# Shaping a helical minibinder against a C-deglycosylation enzyme beta subunit

The starting design was a 94-residue minibinder that laid three helices against a largely loop-built surface of its target, the beta subunit of a C-deglycosylation enzyme from the Terrabacteria group. All structures and binding effects described here were computed, and none is an experimental finding.

Target sequence: MFDRYIVVEDTLKNVPDGVQFGARLPYYRGLGLSMIEAVDVTLDGQSVPPEDVSVTLSGQTYRVPDMEHEPDAVWNFGEVGTVTVRRPAGLPPGEHEVSVRFRLRVSYLPMLLTGQDRKVLRVGT

Starting binder: QSLKEYFEEAFREVRDDPTDDPDLLIEFMKDDLEEIREKIENPDSNKEDLRILIVHIIASIYYYAEKYEDDGEYSKEFKELLKDAIELLEELFQ

Helix 1 of the binder lay along the target's Tyr108, Leu109 and Pro110, and its Glu13 formed a salt bridge with target Arg29. Helix 2 covered the target's N-terminal residues, Tyr28 and Phe77, while helix 3 reached across from target Tyr27 to Met111. Each round tested binder substitutions against the best design so far, called the parent sequence.

## Round 1: Asp31 to Ser, Glu41 to Lys

The predicted effect of Asp31 to Ser with Glu41 to Lys was an improvement in binding. In helix 2, Asp31 had lain against target Phe2, Arg4 and Tyr5, forming a salt bridge with the arginine. The smaller serine hydrogen-bonded to Arg4 and still touched Tyr5, suggesting that the charge pair was dispensable. Position 41 made no lasting contact, though its charge reversal may have contributed. Both substitutions entered the parent sequence.

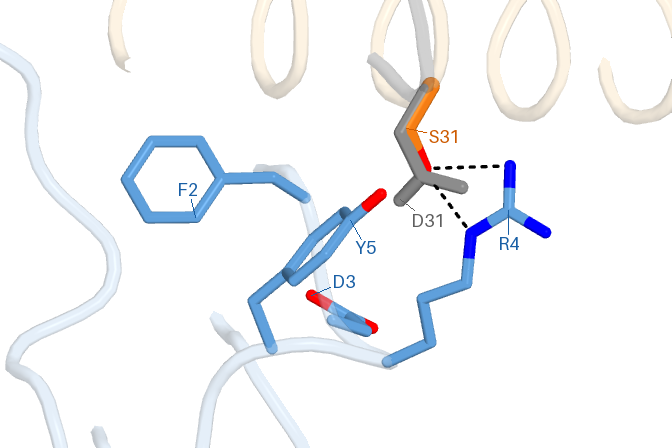
Asp31 to Ser beside target Phe2, Arg4 and Tyr5, with the old side chain gray, the new one orange and target residues blue. The close-ups each come from a single predicted structure, whose polar contacts are dashed; a bond that most other predictions lack is treated as absent in the text.

## Round 2: Glu13 to Gln, Asp17 to Thr

When Glu13 to Gln and Asp17 to Thr were introduced, predicted binding weakened sharply. Glutamine at this helix 1 position hydrogen-bonded to target Arg29 but lost the salt bridge and the hydrogen bonds to target Tyr27 and Tyr108. Loop residue 17 only grazed Arg29 in either form. Removing both negative charges near the arginine was the likely cost.

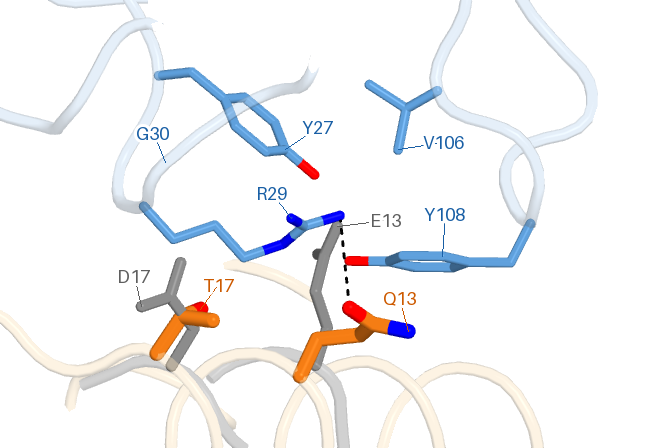
Glu13 to Gln and Asp17 to Thr with target Tyr27, Arg29, Gly30 and Tyr108.

## Round 3: Glu13 to Asp, Met29 to Ile

Carrying Glu13 to Asp and Met29 to Ile, the binder was predicted to attach far less firmly. Aspartate retained the salt bridge to target Arg29 and the bonds to both tyrosines. In helix 2, isoleucine touched target Tyr28 as methionine had, but neighboring binder Phe28 lost its backbone hydrogen bond to that tyrosine and its contact with target Arg24. The β-branched side chain may have disturbed the helix's seating.

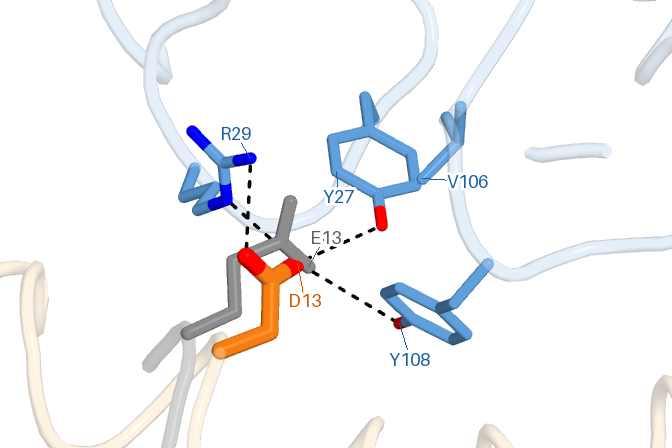
Glu13 to Asp among target Tyr27, Arg29 and Tyr108.

## Round 4: Glu13 to Trp, Leu25 to Val

The variant with Glu13 to Trp and Leu25 to Val behaved in the model as a severely compromised binder. It could not be placed reliably, so its contacts were unknown. Valine shortened a helix 2 side chain that had rested on target Phe77. Tryptophan, bulky and uncharged, seemed the greater disruption, since it could not reproduce glutamate's pairing with target Arg29.

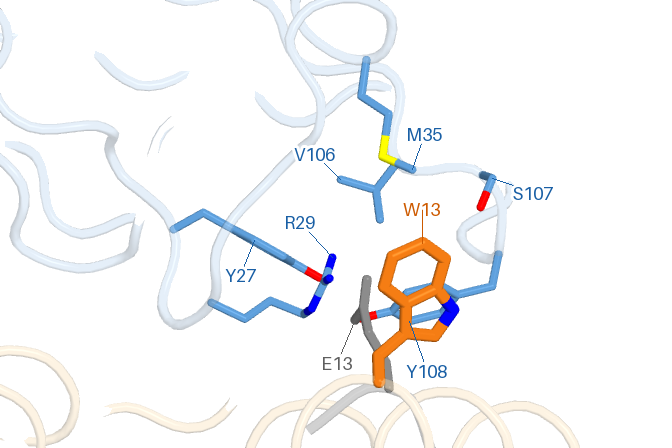
Glu13 to Trp near target Tyr27, Arg29 and Tyr108.

## Round 5: Ala10 to Arg, Glu13 to Arg

The computed effect of Ala10 to Arg with Glu13 to Arg was a large reduction in binding, and no dependable arrangement of the complex emerged. Ala10 had only brushed target Tyr108, whereas Glu13 had paired with target Arg29. Two long cations on this face of helix 1 plausibly replaced attraction with repulsion.

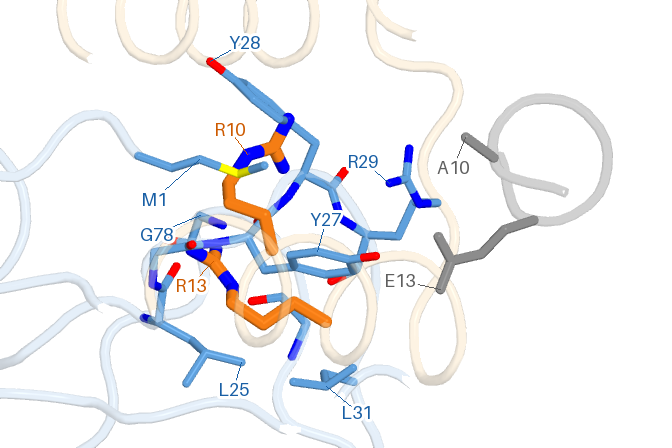
Ala10 to Arg and Glu13 to Arg, laid onto the earlier design's pose, with target Tyr27, Tyr28 and Arg29.

## Round 6: Met29 to Tyr, Asp32 to Ile

With Met29 to Tyr and Asp32 to Ile introduced, predicted binding fell steeply, and the binder's position became uncertain. Both original helix 2 residues had touched target Tyr28, with Asp32 also hydrogen-bonding to it and contacting target Met1. Isoleucine's side chain could offer no such bond, and a rigid ring in place of flexible methionine may have crowded the site.

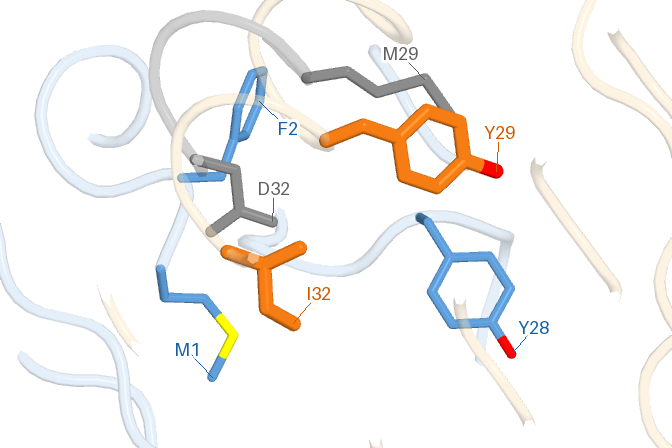
Met29 to Tyr and Asp32 to Ile beside target Met1, Phe2 and Tyr28.

## Round 7: Glu35 to Asp, Ser60 to Ile

Carrying Glu35 to Asp and Ser60 to Ile, the binder was expected to attach more firmly. In helix 3, position 60 traded a hydrogen bond to target Arg29 for nonpolar contact with target Tyr28, which binder Phe28 now also touched. In helix 2, the shorter Asp35 gave up packing on target Phe2 and Asp3 and a bond to the latter's backbone, yet remained near its like charge. Better enclosure of Tyr28 was a reasonable, though unisolated, explanation. Both substitutions were carried forward.

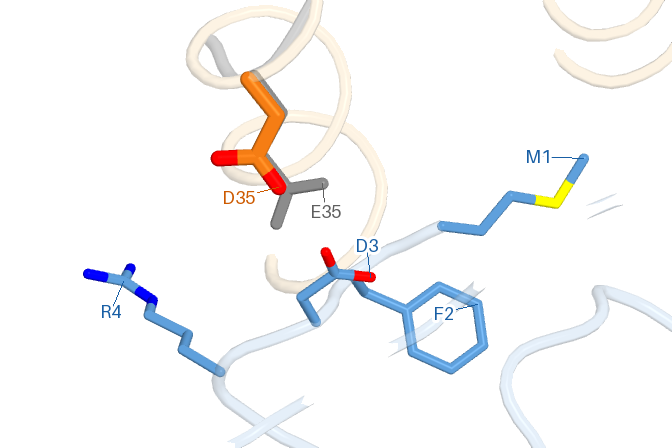
Glu35 to Asp next to target Phe2, Asp3 and Arg4.

## Round 8: Glu13 to Asp, Asp49 to Glu

The variant with Glu13 to Asp and Asp49 to Glu behaved as an improved binder in the prediction. Asp13 preserved the salt bridge and the hydrogen bonds to target Tyr27 and Tyr108, adding one from its backbone to target Arg29. Glu49, in helix 3, touched target Met111 as aspartate had. Both joined the parent sequence. Asp13's presence here suggested that the loss in round 3 arose from Ile29 or from the different background.

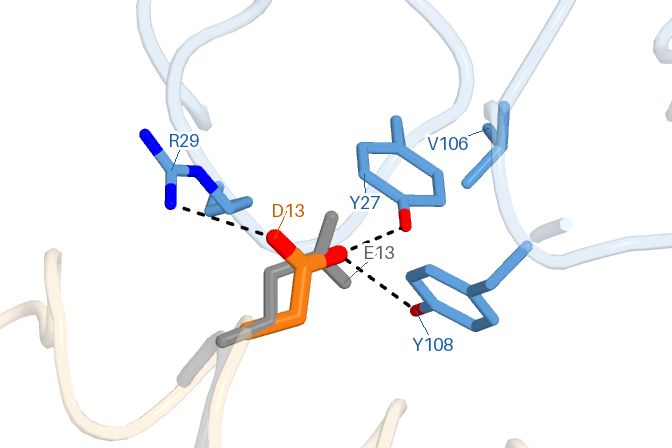
Glu13 to Asp with target Tyr27, Arg29 and Tyr108.

## Round 9: Glu9 to Ala, Asp17 to His

The modelled effect of Glu9 to Ala with Asp17 to His was a reduction in binding. Alanine maintained helix 1's contact with target Tyr108. Asp17, however, had by now acquired a salt bridge to target Arg29 and a hydrogen bond to the backbone of target Gly30, and histidine made neither. Binder Asp13 also lost its bonds to the tyrosines, hinting that the two acids worked together.

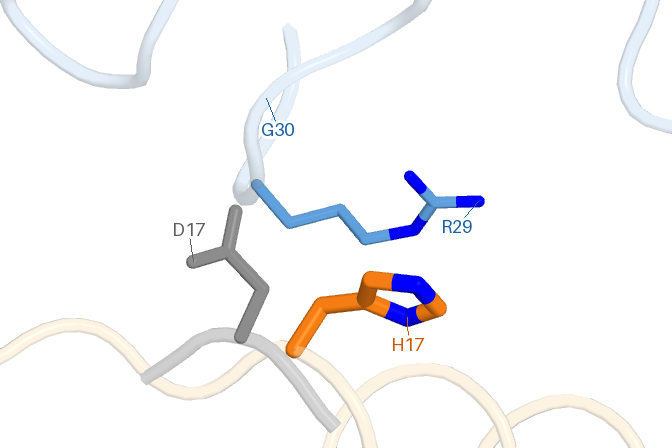
Asp17 to His beside target Arg29 and Gly30.

## Round 10: Leu25 to Ala, Met29 to Pro

When Leu25 to Ala and Met29 to Pro were introduced, predicted binding weakened greatly, leaving no trustworthy model of the complex. Leu25 had bridged target Tyr28 and Phe77, a span alanine could hardly cover. Met29 had touched that tyrosine and bonded to it through its backbone. Proline, lacking an amide hydrogen, probably distorted helix 2 there.

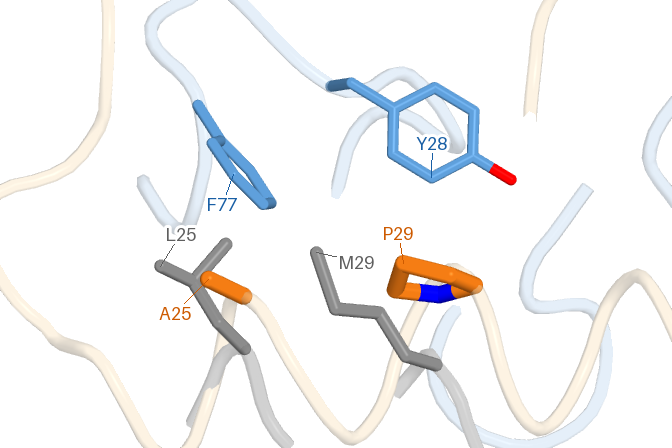
Leu25 to Ala and Met29 to Pro with target Tyr28 and Phe77.

## Round 11: Leu25 to Gly, Glu49 to Ala

Carrying Leu25 to Gly and Glu49 to Ala, the binder was predicted to hold much less firmly. Glycine lost target Tyr28 and scarcely reached Phe77, while alanine only skimmed target Met111. Binder Phe28 also parted from target Arg24. Thinner packing at two separate patches, perhaps compounded by glycine's poor helix propensity, could account for the loss.

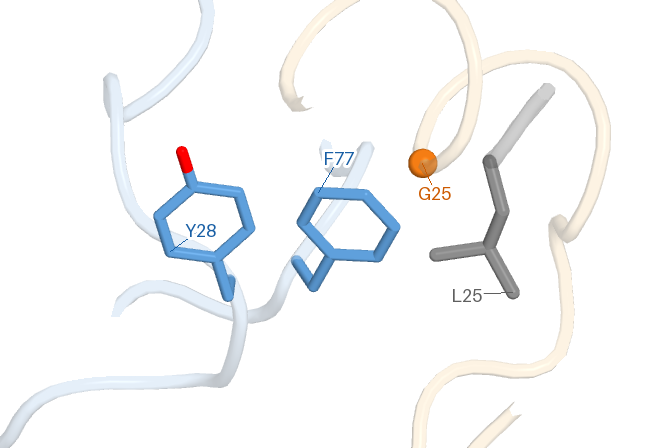
Leu25 to Gly facing target Tyr28 and Phe77.

## Round 12: Glu27 to Ser, His56 to Phe

The variant with Glu27 to Ser and His56 to Phe behaved as a weaker binder in the model. Serine still touched target Tyr5 from helix 2 but lacked glutamate's hydrogen bond to it. In helix 3, phenylalanine kept target Tyr27 and Tyr108, left Met1, and added Tyr28, Leu109 and Leu113. That broader nonpolar contact apparently failed to offset the missing bond and binder Phe28's separation from target Arg24 and Tyr28.

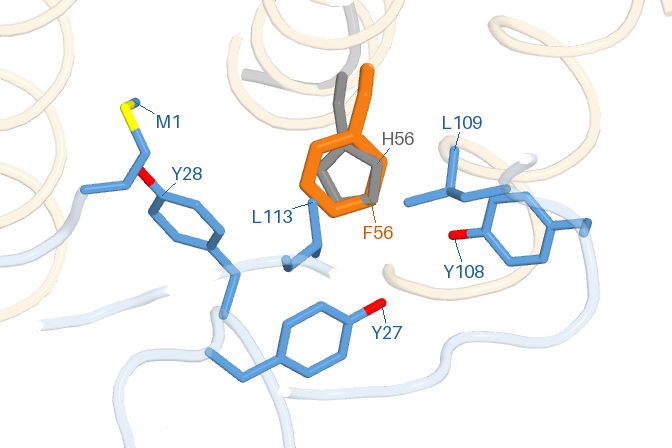
His56 to Phe among target Tyr27, Tyr28, Tyr108, Leu109 and Leu113.

## Round 13: Glu9 to Leu, Ala10 to Thr

The predicted effect of Glu9 to Leu with Ala10 to Thr was neutral, and the parent sequence stood. Leucine lay against target Tyr108 as glutamate had, and threonine, like alanine, hardly met it. Position 9 therefore seemed not to need a charge. Binder Asp13 lost its hydrogen bond to target Tyr27 without evident penalty, a caution against reading much into any single bond.

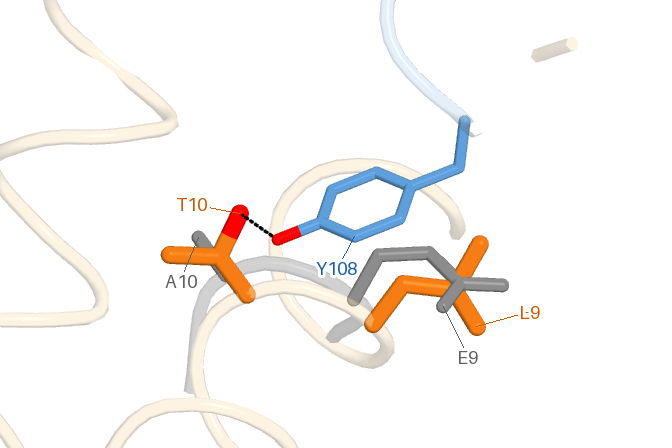
Glu9 to Leu and Ala10 to Thr alongside target Tyr108.

## Round 14: Ser31 to Lys, Glu49 to Asp

With Ser31 to Lys and Glu49 to Asp introduced, computed binding weakened markedly. The new residues still touched target Tyr5 and Met111, respectively, although binder Tyr6 lost target Leu109. These contacts did little to explain so large a drop. Lysine may have been repelled by nearby target Arg4, but the return to Asp49 could also have mattered.

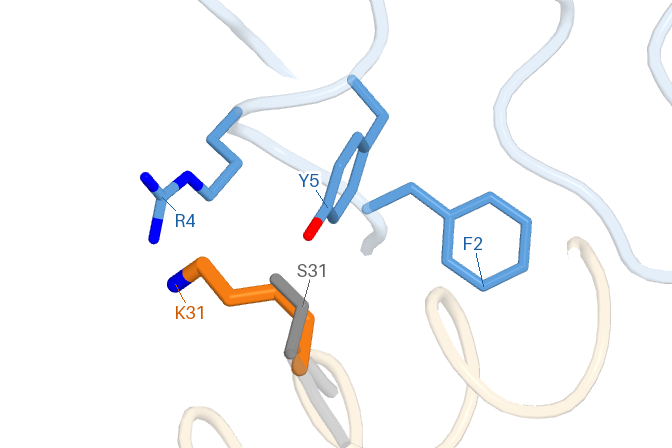
Ser31 to Lys near target Phe2, Arg4 and Tyr5.

## Round 15: Asp13 to Lys, Leu53 to Ile

Carrying Asp13 to Lys and Leu53 to Ile, the binder was expected to attach less firmly. Lysine stayed against target Arg29 and Tyr108 but made none of aspartate's polar interactions, and binder Asp17 also let go of Arg29 and Gly30. In helix 3, Ile53 settled on target Leu113, which leucine had only grazed. The charge reversal probably outweighed any benefit from that packing.

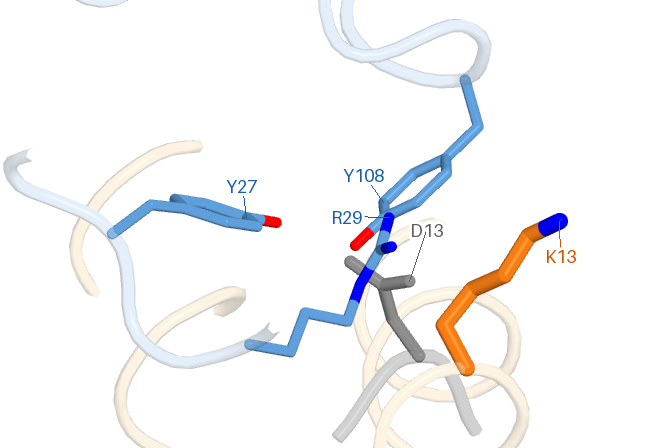
Asp13 to Lys with target Tyr27, Arg29 and Tyr108.

## Round 16: Phe28 to Tyr, Ile60 to Leu

The variant with Phe28 to Tyr and Ile60 to Leu behaved as a badly compromised binder in the prediction. Binder Phe28 had nestled among target Phe2, Tyr5, Arg24, Tyr28 and Phe77. Its replacement lost packing with Arg24 and the target's Tyr28, while Leu60 still touched the latter. The added hydroxyl may have fitted poorly and shifted the binder, since its Asp13 also lost its hydrogen bonds to the target tyrosines.

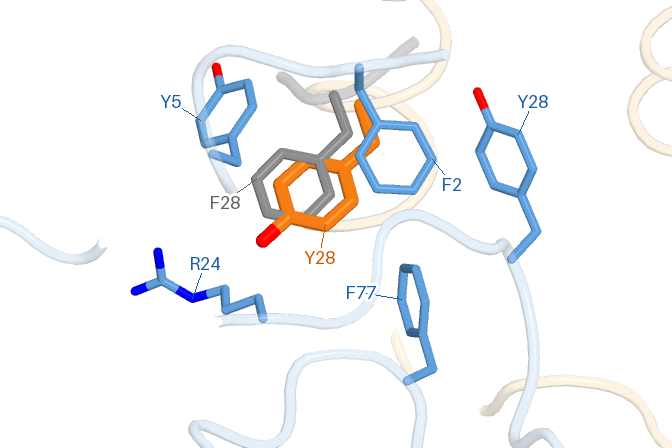
Binder Phe28 to Tyr amid target Phe2, Tyr5, Arg24, Tyr28 and Phe77.

## Round 17: Phe28 to Gln, Asp32 to Glu

The modelled effect of Phe28 to Gln with Asp32 to Glu was a large reduction in binding. Glutamine reached target Phe2, Tyr5 and Phe77 but lost Arg24 and Tyr28. The longer Glu32 kept its hydrogen bond to the backbone of target Phe2 yet also left Tyr28. Although binder Val14 and His56 picked up that tyrosine, they apparently could not replace helix 2's grip on it.

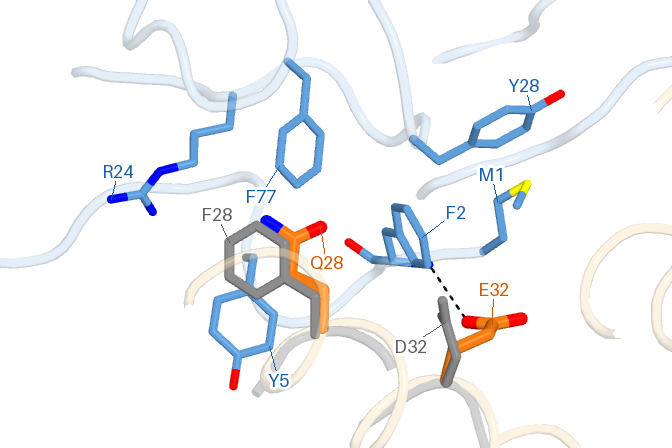
Phe28 to Gln and Asp32 to Glu with target Phe2, Tyr5, Tyr28 and Phe77.

## Round 18: Leu25 to Val, His56 to Phe

When Leu25 to Val and His56 to Phe were introduced, predicted binding stayed about the same, and neither was retained. Valine kept target Phe77 but lost Tyr28, while phenylalanine added target Leu109 to histidine's contacts. Their tolerance together suggested that Trp13 and Ser27 had been the main liabilities in rounds 4 and 12, although opposing effects could have cancelled here.

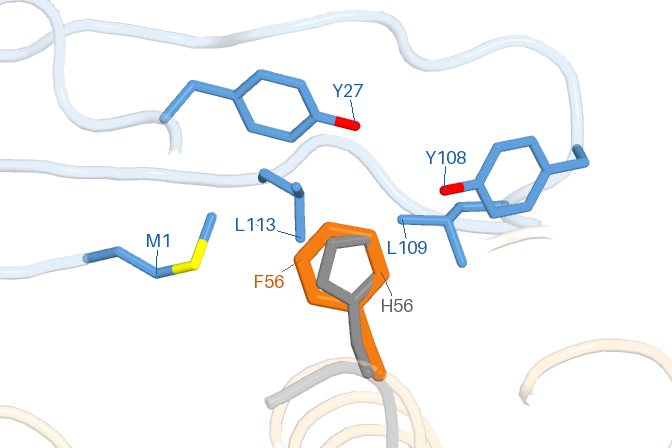
His56 to Phe among target Met1, Tyr27, Tyr108 and Leu109.

## The final design and the target's preferences

The best design overall came from round 8 and carried Asp13, Ser31, Asp35, Lys41, Glu49 and Ile60. Its interface was modelled with confidence, and its predicted binding far exceeded that of the starting design.

Final binder: QSLKEYFEEAFRDVRDDPTDDPDLLIEFMKSDLEDIREKIKNPDSNKEELRILIVHIIAIIYYYAEKYEDDGEYSKEFKELLKDAIELLEELFQ

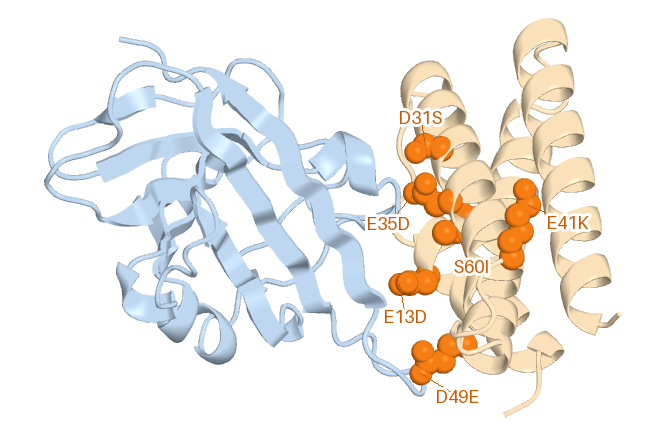
The final complex, with the target pale blue, the binder pale orange and side chains differing from the start as orange spheres.

Because substitutions came in pairs, preferences at single positions remained inferences. The predictions favored acids at binder positions 13 and 17, facing target Arg29, with Asp13 also bonding to target Tyr27 and Tyr108. At the target's aromatic cluster of Phe2, Tyr5, Tyr28 and Phe77, they favored binder Phe28, supported by leucine or valine at 25, methionine at 29 and isoleucine at 60. Around these, the preferred binder residues were hydrogen-bonding Glu27 and Asp32, a small neutral Ser31, and Glu49 against target Met111. Position 56 appeared to accept histidine or phenylalanine, and position 9 glutamate or leucine.

The predictions disfavored neutral or positive residues at binder position 13, lysine at 31, polar replacements for Phe28, alanine or glycine at 25, and β-branched, aromatic or helix-breaking residues at 29.